The binder covers a largely hydrophobic surface of Ancylostoma spermine/spermidine synthase. Its single strand pairs with a target strand on each side, while its two helices rest on neighbouring patches. All structures and outcomes here are computed rather than measured, and may be mistaken.

Target: MDYARMMIAGLFFSTALDIRSTRKQRTLIIGMGAGVMNSYLTTIPDLPLDVTAVDNDPIMETIGKKWFHLRETPLHHVIIQDGVQFVRTAARRGQRYDGIIIDVSHNRLGPLICPTVEFLENEVIRNLAKILTERGVLIVNVATLRQFFHEANTVKSLFERYFKTCLLLPYASQNRVSSLFESTTKYSSKCA

Starting binder: EEEEEETWEEMLRKEMKKMKRAYRNGSNSSSDGFQIFFFFIDDDDDNASRFLRALLSDDDDDDE

Computed backbone of the complex, before any changes:
């Protein structure tokens, strides 16, 4: 998936993670799906990267373990929990992450496909800022229907209450043809 | 199996080129509503400036 690789690469190009460090580094992924992205991160040679992947659907963990080689290790944690609650608990415990990826999508039609509206609430965004290290990066997959592309500016404005700087990069859909979102049957895996 | 697997360095280099193109071509709006947002807490020149510097660096030289 092109967007997933972009998010992963962004962890390192932002310097939030260092691919050659011997220090313990922590990454949080909310919206794991089948676990391809978090599992891929565990393949970095000789890097003590602690990866936590959170998804609220226990079927996704089952699919990931059965069909996508999802495996937990001392440095790779799979947690089935509501992502808002996970973030709240992590903030209360003083947990800190160097990279946080939010890749959660609605399962219903609407102007905003990703992230889900719960992640736009002020408390959630504040807690995300609390669990990010000072040098860390928060990466959010933002997808709208094409005619509602301006809704991404709303997401940006809500997060900028707690995050000083925002950079954005457009990406092509997984099919390379945006018209598939606009004209025919949706292939909904783009955001999850 | 190395012939079938992309190394991490190859993956990162390829994605960096894609990210640079994406930034230069569509910095103000998405062409089809799909965007990745990168948020930073610390506005020291190091955090966000390093990412921006990487996005703006000349990738055609292959010296980097």

Mutations are always in the binder. Each mutant is built on and compared with the current lead, initially the starting binder, and its mutations carry forward only if it takes over.

## Mutant 1

Binder Gln35 pairs with the backbone of target Val142, Ile41 touches target Ala129, Leu132 and Phe163, and Asn47 meets target Arg135. Is Q35S+I41K+N47R a weaker or stronger partner?

Result: Apparently neither, by prediction. Lys41 keeps the packing and forms a salt bridge with target Glu134, perhaps offset by repulsion from target Arg96. Ser35 preserves the backbone pairing.

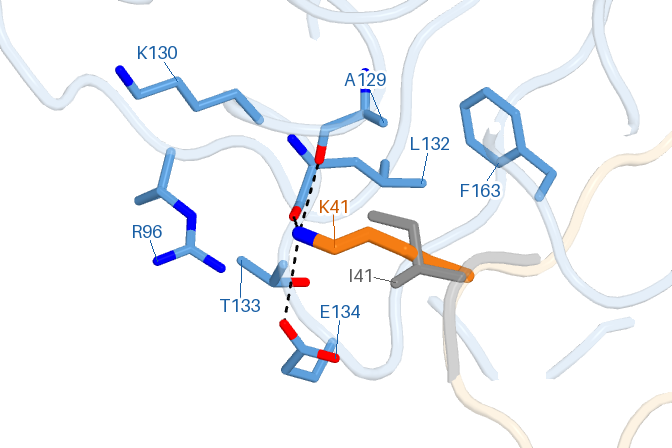
I41K near target Arg96, Glu134 and Phe163, with the old side chain gray, the new orange and target residues blue. Only one of the repeated predictions is pictured each time, with dashes for its possible hydrogen bonds; some don't hold up in repeat predictions, and the text doesn't count them.

## Mutant 2

Binder Tyr23 rests on target Leu169, Phe34 contacts target Ala143, Tyr171 and Phe181, and Arg50 lies near target Arg135. Would Y23Q+F34Y+R50Q hurt binding?

Result: Yes, it is predicted to hurt badly. No reliable bound arrangement emerges, so contacts cannot explain the loss.

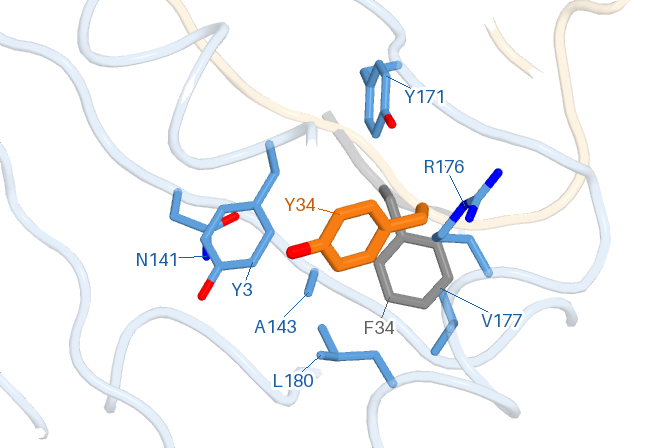
F34Y with target Ala143 and Tyr171.

## Mutant 3

In the binder's loop, Ser30 and Ser31 hardly engage the target, while Gly33 bonds to the backbone of target Thr144. Is S30A+S31A+G33Q beneficial, detrimental or neutral?

Result: Neutral, as modelled. Ala30 reaches target Ala152 and Asn153, and Gln33 reaches target Leu145 and Arg146, but this extra loop packing seems to add little.

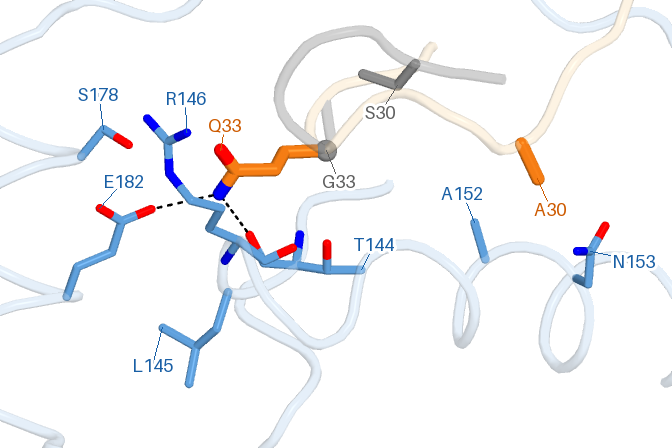
G33Q and S30A with target Thr144, Arg146 and Ala152.

## Mutant 4

Binder Glu15 forms a salt bridge with target Arg5, and Phe37 occupies a pocket including target Val142, Ala152, Lys156 and Cys166. Does E15M+F37L make a weaker or stronger partner?

Result: Neither, the prediction suggests. Met15 loses the salt bridge but keeps its packing, and Leu37 uses much the same pocket, which apparently needs no aromatic ring.

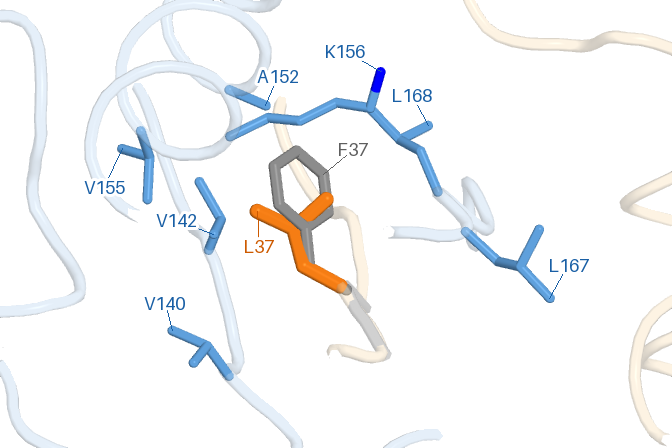
F37L among target Val142, Val155 and Leu168.

## Mutant 5

Binder Phe37 sits in that pocket, and Leu52, on the second helix, touches target Leu167. Would F37M+L52R hurt how the binder sticks?

Result: No, it is predicted to help, and this mutant becomes the current lead. Both new side chains keep their predecessors' partners, so contacts leave the gain largely unexplained. Flexible methionine may fit more comfortably, but neither mutation is tested alone.

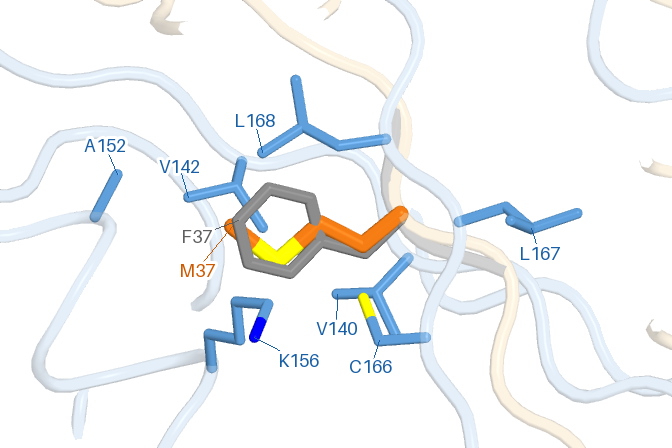
F37M among target Val142, Ala152 and Cys166.

## Mutant 6

Binder Ile41 lies against target Ala129, Leu132 and Phe163, while Asn47 hydrogen-bonds to target Thr15 and Arg135. Which label suits I41K+N47R: beneficial, detrimental or neutral?

Result: Neutral, by prediction. Lys41 again finds target Glu134, and Arg47 keeps both partners. Each also approaches a target arginine, which may cancel any gain.

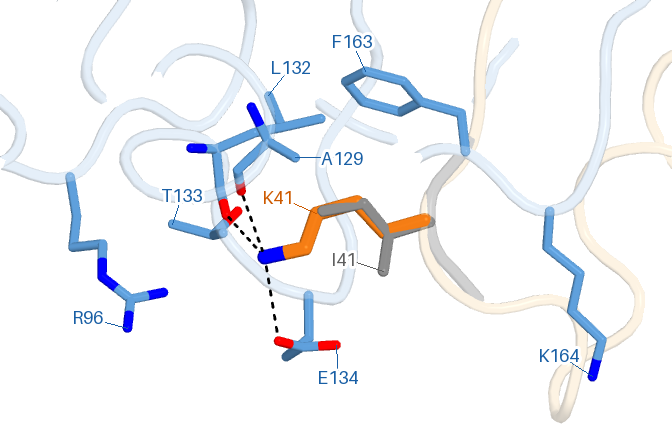
I41K with target Arg96, Leu132 and Glu134.

## Mutant 7

Binder Met37 holds its pocket, Phe40 touches target Ser14 and Val137, and Ile41 meets target Phe163. Is M37F+F40T+I41F a weaker or stronger partner?

Result: Weaker, it appears from the model. The strand slips by one residue, putting Phe37 in the former site of binder Phe38, and Thr40 in that of Ile41. Since Phe37 sits normally in the starting binder, losing the Phe40 anchor is a plausible cause.

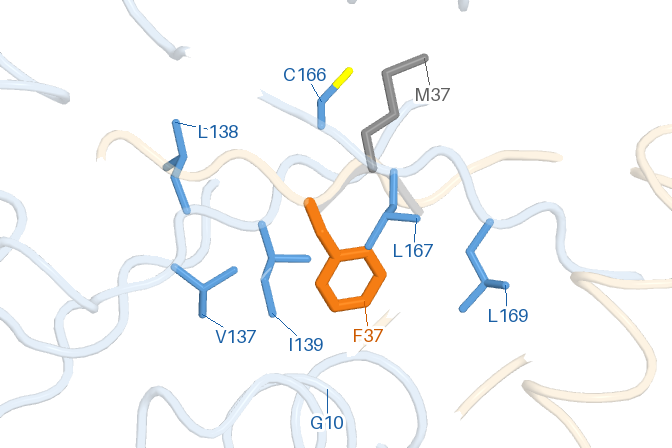
M37F with target Gly10, Val137 and Ile139.

## Mutant 8

Binder Met11 touches target Arg5 and Tyr40, Met19 touches target Met6, Phe13 and Leu169, and the Gln35 side chain bonds to the backbone of target Val142. Would M11L+M19I+Q35L hurt binding?

Result: Yes, a large loss is predicted. Leu11 keeps only Tyr40, Ile19 retains its partners, and Leu35 loses the side-chain bond. These modest changes hardly explain the drop, though branched residues may fit the methionine sites poorly.

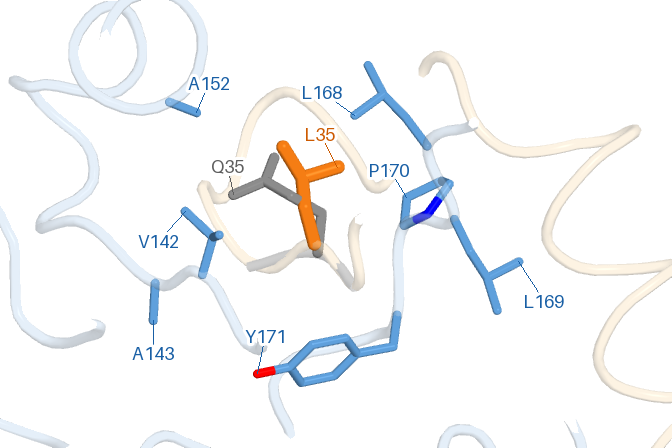
Q35L with target Val142, Leu168 and Pro170.

## Mutant 9

Binder Glu9 forms a salt bridge with target Arg20, and Met37 extends across its pocket. Is E9W+M37I beneficial, detrimental or neutral?

Result: Detrimental, as computed. Trp9 trades the salt bridge for contact with target Ile19, while Ile37 loses target Ala152, Lys156 and Cys166. The missing charge pair or the underfilled pocket could be responsible.

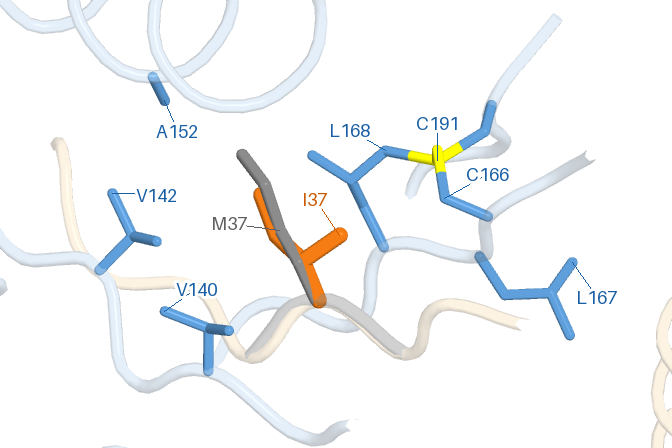
M37I with target Val142, Ala152 and Leu168.

## Mutant 10

Binder Tyr23 leans on target Leu169, and Asp42, just past the strand, touches target Glu134. Does Y23W+D42K give a weaker or stronger partner?

Result: Much weaker, by prediction. Trp23 adds target Leu168 and Tyr187, Lys42 takes the site of binder Ile41, and the strand pairing shifts. Attraction between Lys42 and target Glu134 may pull the strand out of register.

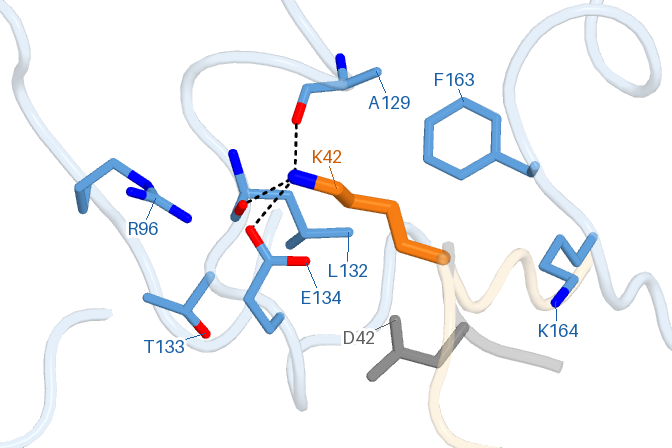
D42K with target Arg96, Glu134 and Phe163.

## Mutant 11

Binder Leu12 contacts target Ala9 and Phe12, Glu15 contacts target Arg5 and Ala9, and Phe38 nestles among target Gly10, Val137, Ile139, Leu167 and Leu169. Would L12S+E15M+F38N hurt binding?

Result: Yes, it is expected to hurt severely. The binder can no longer be placed with confidence, probably because small polar residues now face two hydrophobic sites.

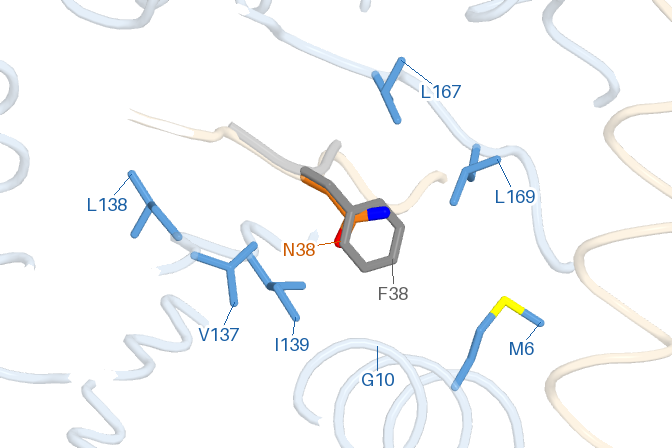
F38N with target Gly10, Val137 and Ile139.

## Mutant 12

Binder Ala22 only grazes target Pro170, while Gln35 meets target Val142 and Leu168. Which label fits A22F+Q35S: beneficial, detrimental or neutral?

Result: Neutral, in the model. Phe22 reaches target Met6, Tyr171 and Ala172, while Ser35 keeps the backbone pairing but loses a side-chain hydrogen bond. The effects may be small or may cancel.

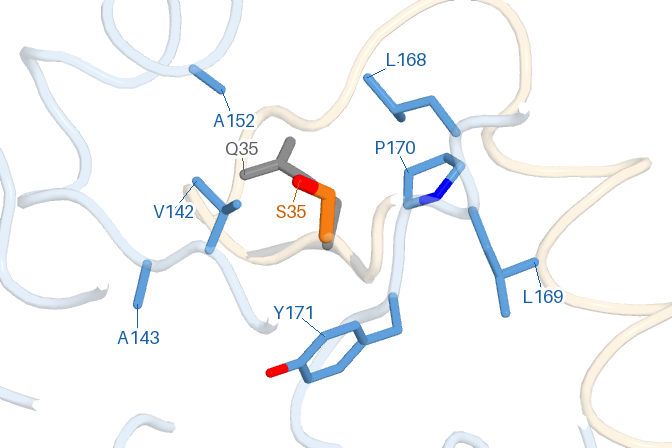
Q35S with target Val142 and Leu168.

## Mutant 13

Binder Glu15 lies over target Arg5 and Ala9, and Gln35 bonds to target Val142. Is E15Y+Q35W a weaker or stronger partner?

Result: Apparently neither, as computed. Tyr15 hydrogen-bonds to target Asp2, and Trp35 spreads onto target Phe149, Ala152 and Pro170. Both positions seem to accept bulk without rewarding it.

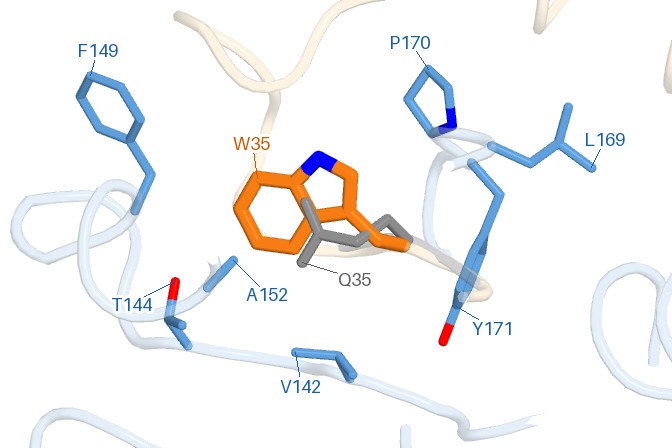
Q35W with target Phe149, Ala152 and Pro170.

## Mutant 14

Along the binder's strand, Gln35 meets target Val142, Ile36 touches a patch including target Met6, Met7 and Tyr171, and Phe40 covers target Ser14 and Val137. Would Q35F+I36L+F40S hurt binding?

Result: Yes, it is predicted to hurt. The strand slides, moving Phe35 into the old site of binder Ile36, and Leu36 into that of Met37. As in mutant 7, slippage accompanies the loss of Phe40, suggesting that this ring helps hold the register.

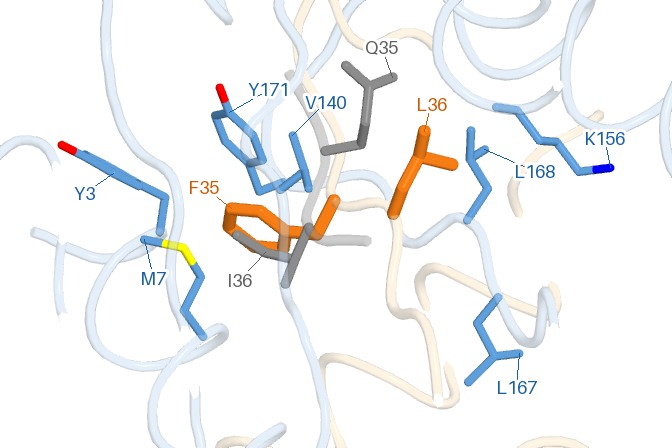
I36L and Q35F near target Met7, Val140 and Leu168, with the old binder laid onto the new pose.

## Mutant 15

Binder Trp8 covers a patch including target Ile19, Tyr40 and Ile44, Ala22 brushes target Pro170, and Asn47 bonds to target Thr15 and Arg135. Is W8L+A22F+N47R beneficial, detrimental or neutral?

Result: Beneficial, by prediction, making this the current lead. Leu8 settles against target Phe12, Ile19 and Ile44, and Phe22 against target Met6, Tyr171 and Ala172. Arg47 stays on target Arg135, which gains a salt bridge with binder Asp45. A22F and N47R appear in earlier neutral mutants, so a better fit for leucine is plausible, but so is a joint effect.

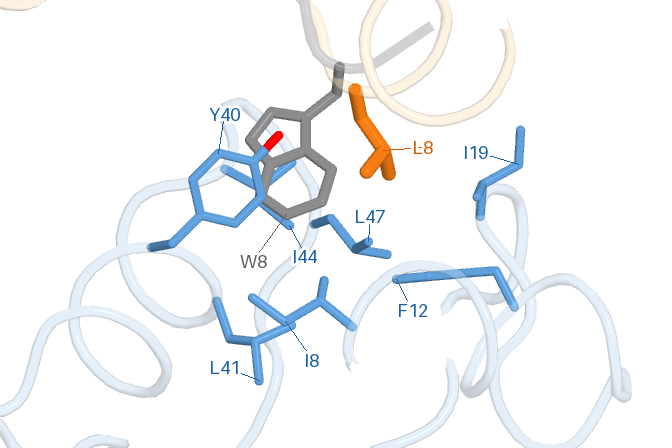
W8L with target Phe12, Ile19 and Ile44.

## Mutant 16

Binder Ser31 skims target Phe149, and Ile41 rests on target Ala129, Leu132 and Phe163. Is S31N+I41K a weaker or stronger partner?

Result: Neither, the model suggests. Asn31 stays peripheral, and the attraction of Lys41 to target Glu134 again seems balanced by target Arg96.

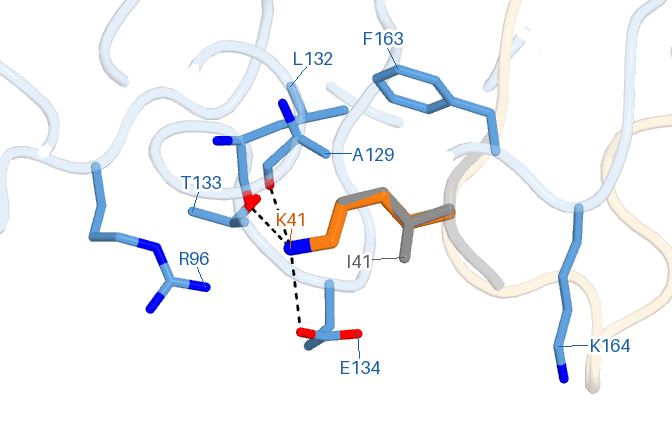
I41K with target Arg96, Ala129 and Glu134.

## What the target wants

The best design overall is mutant 15, which carries W8L+A22F+F37M+N47R+L52R. It is predicted to bind better than the starting binder, with a confidently modelled interface.

Final binder: EEEEEETLEEMLRKEMKKMKRFYRNGSNSSSDGFQIMFFFIDDDDDRASRFRRALLSDDDDDDE

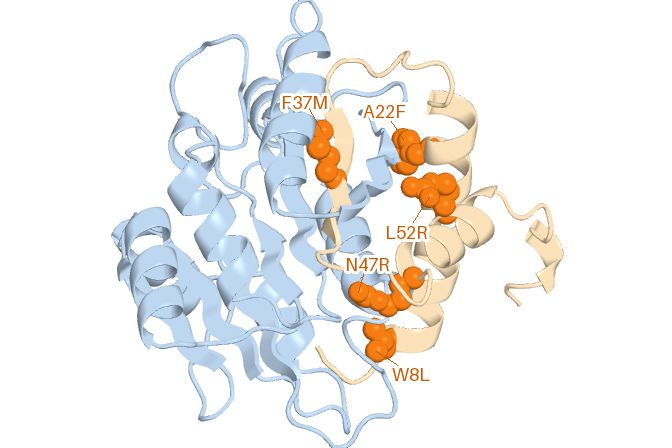
The final complex, with the target pale blue, the binder pale orange and side chains that differ from the start as orange spheres.

The predictions favor a binder strand paired along both edges and held in register by hydrophobic side chains: Phe34, Ile36, Phe38, Phe39 and Phe40. Binder position 37 is methionine in the best design, with phenylalanine and leucine also accommodated.

On the binder's first helix, they favor a nonpolar face of Leu8, Met11, Leu12, Met19, Phe22 and Tyr23. On its second, Phe51 and Arg52 cover target Leu167. Binder positions 15 and 35 accept varied side chains, and 41 accepts lysine, but added contacts there bring no clear predicted gain.

The changes to avoid, each inferred from combined mutations, are small polar residues at binder positions 12, 38 and 40, lysine at 42, isoleucine at 37, and replacement of Tyr23 or of the Met11 and Met19 pair.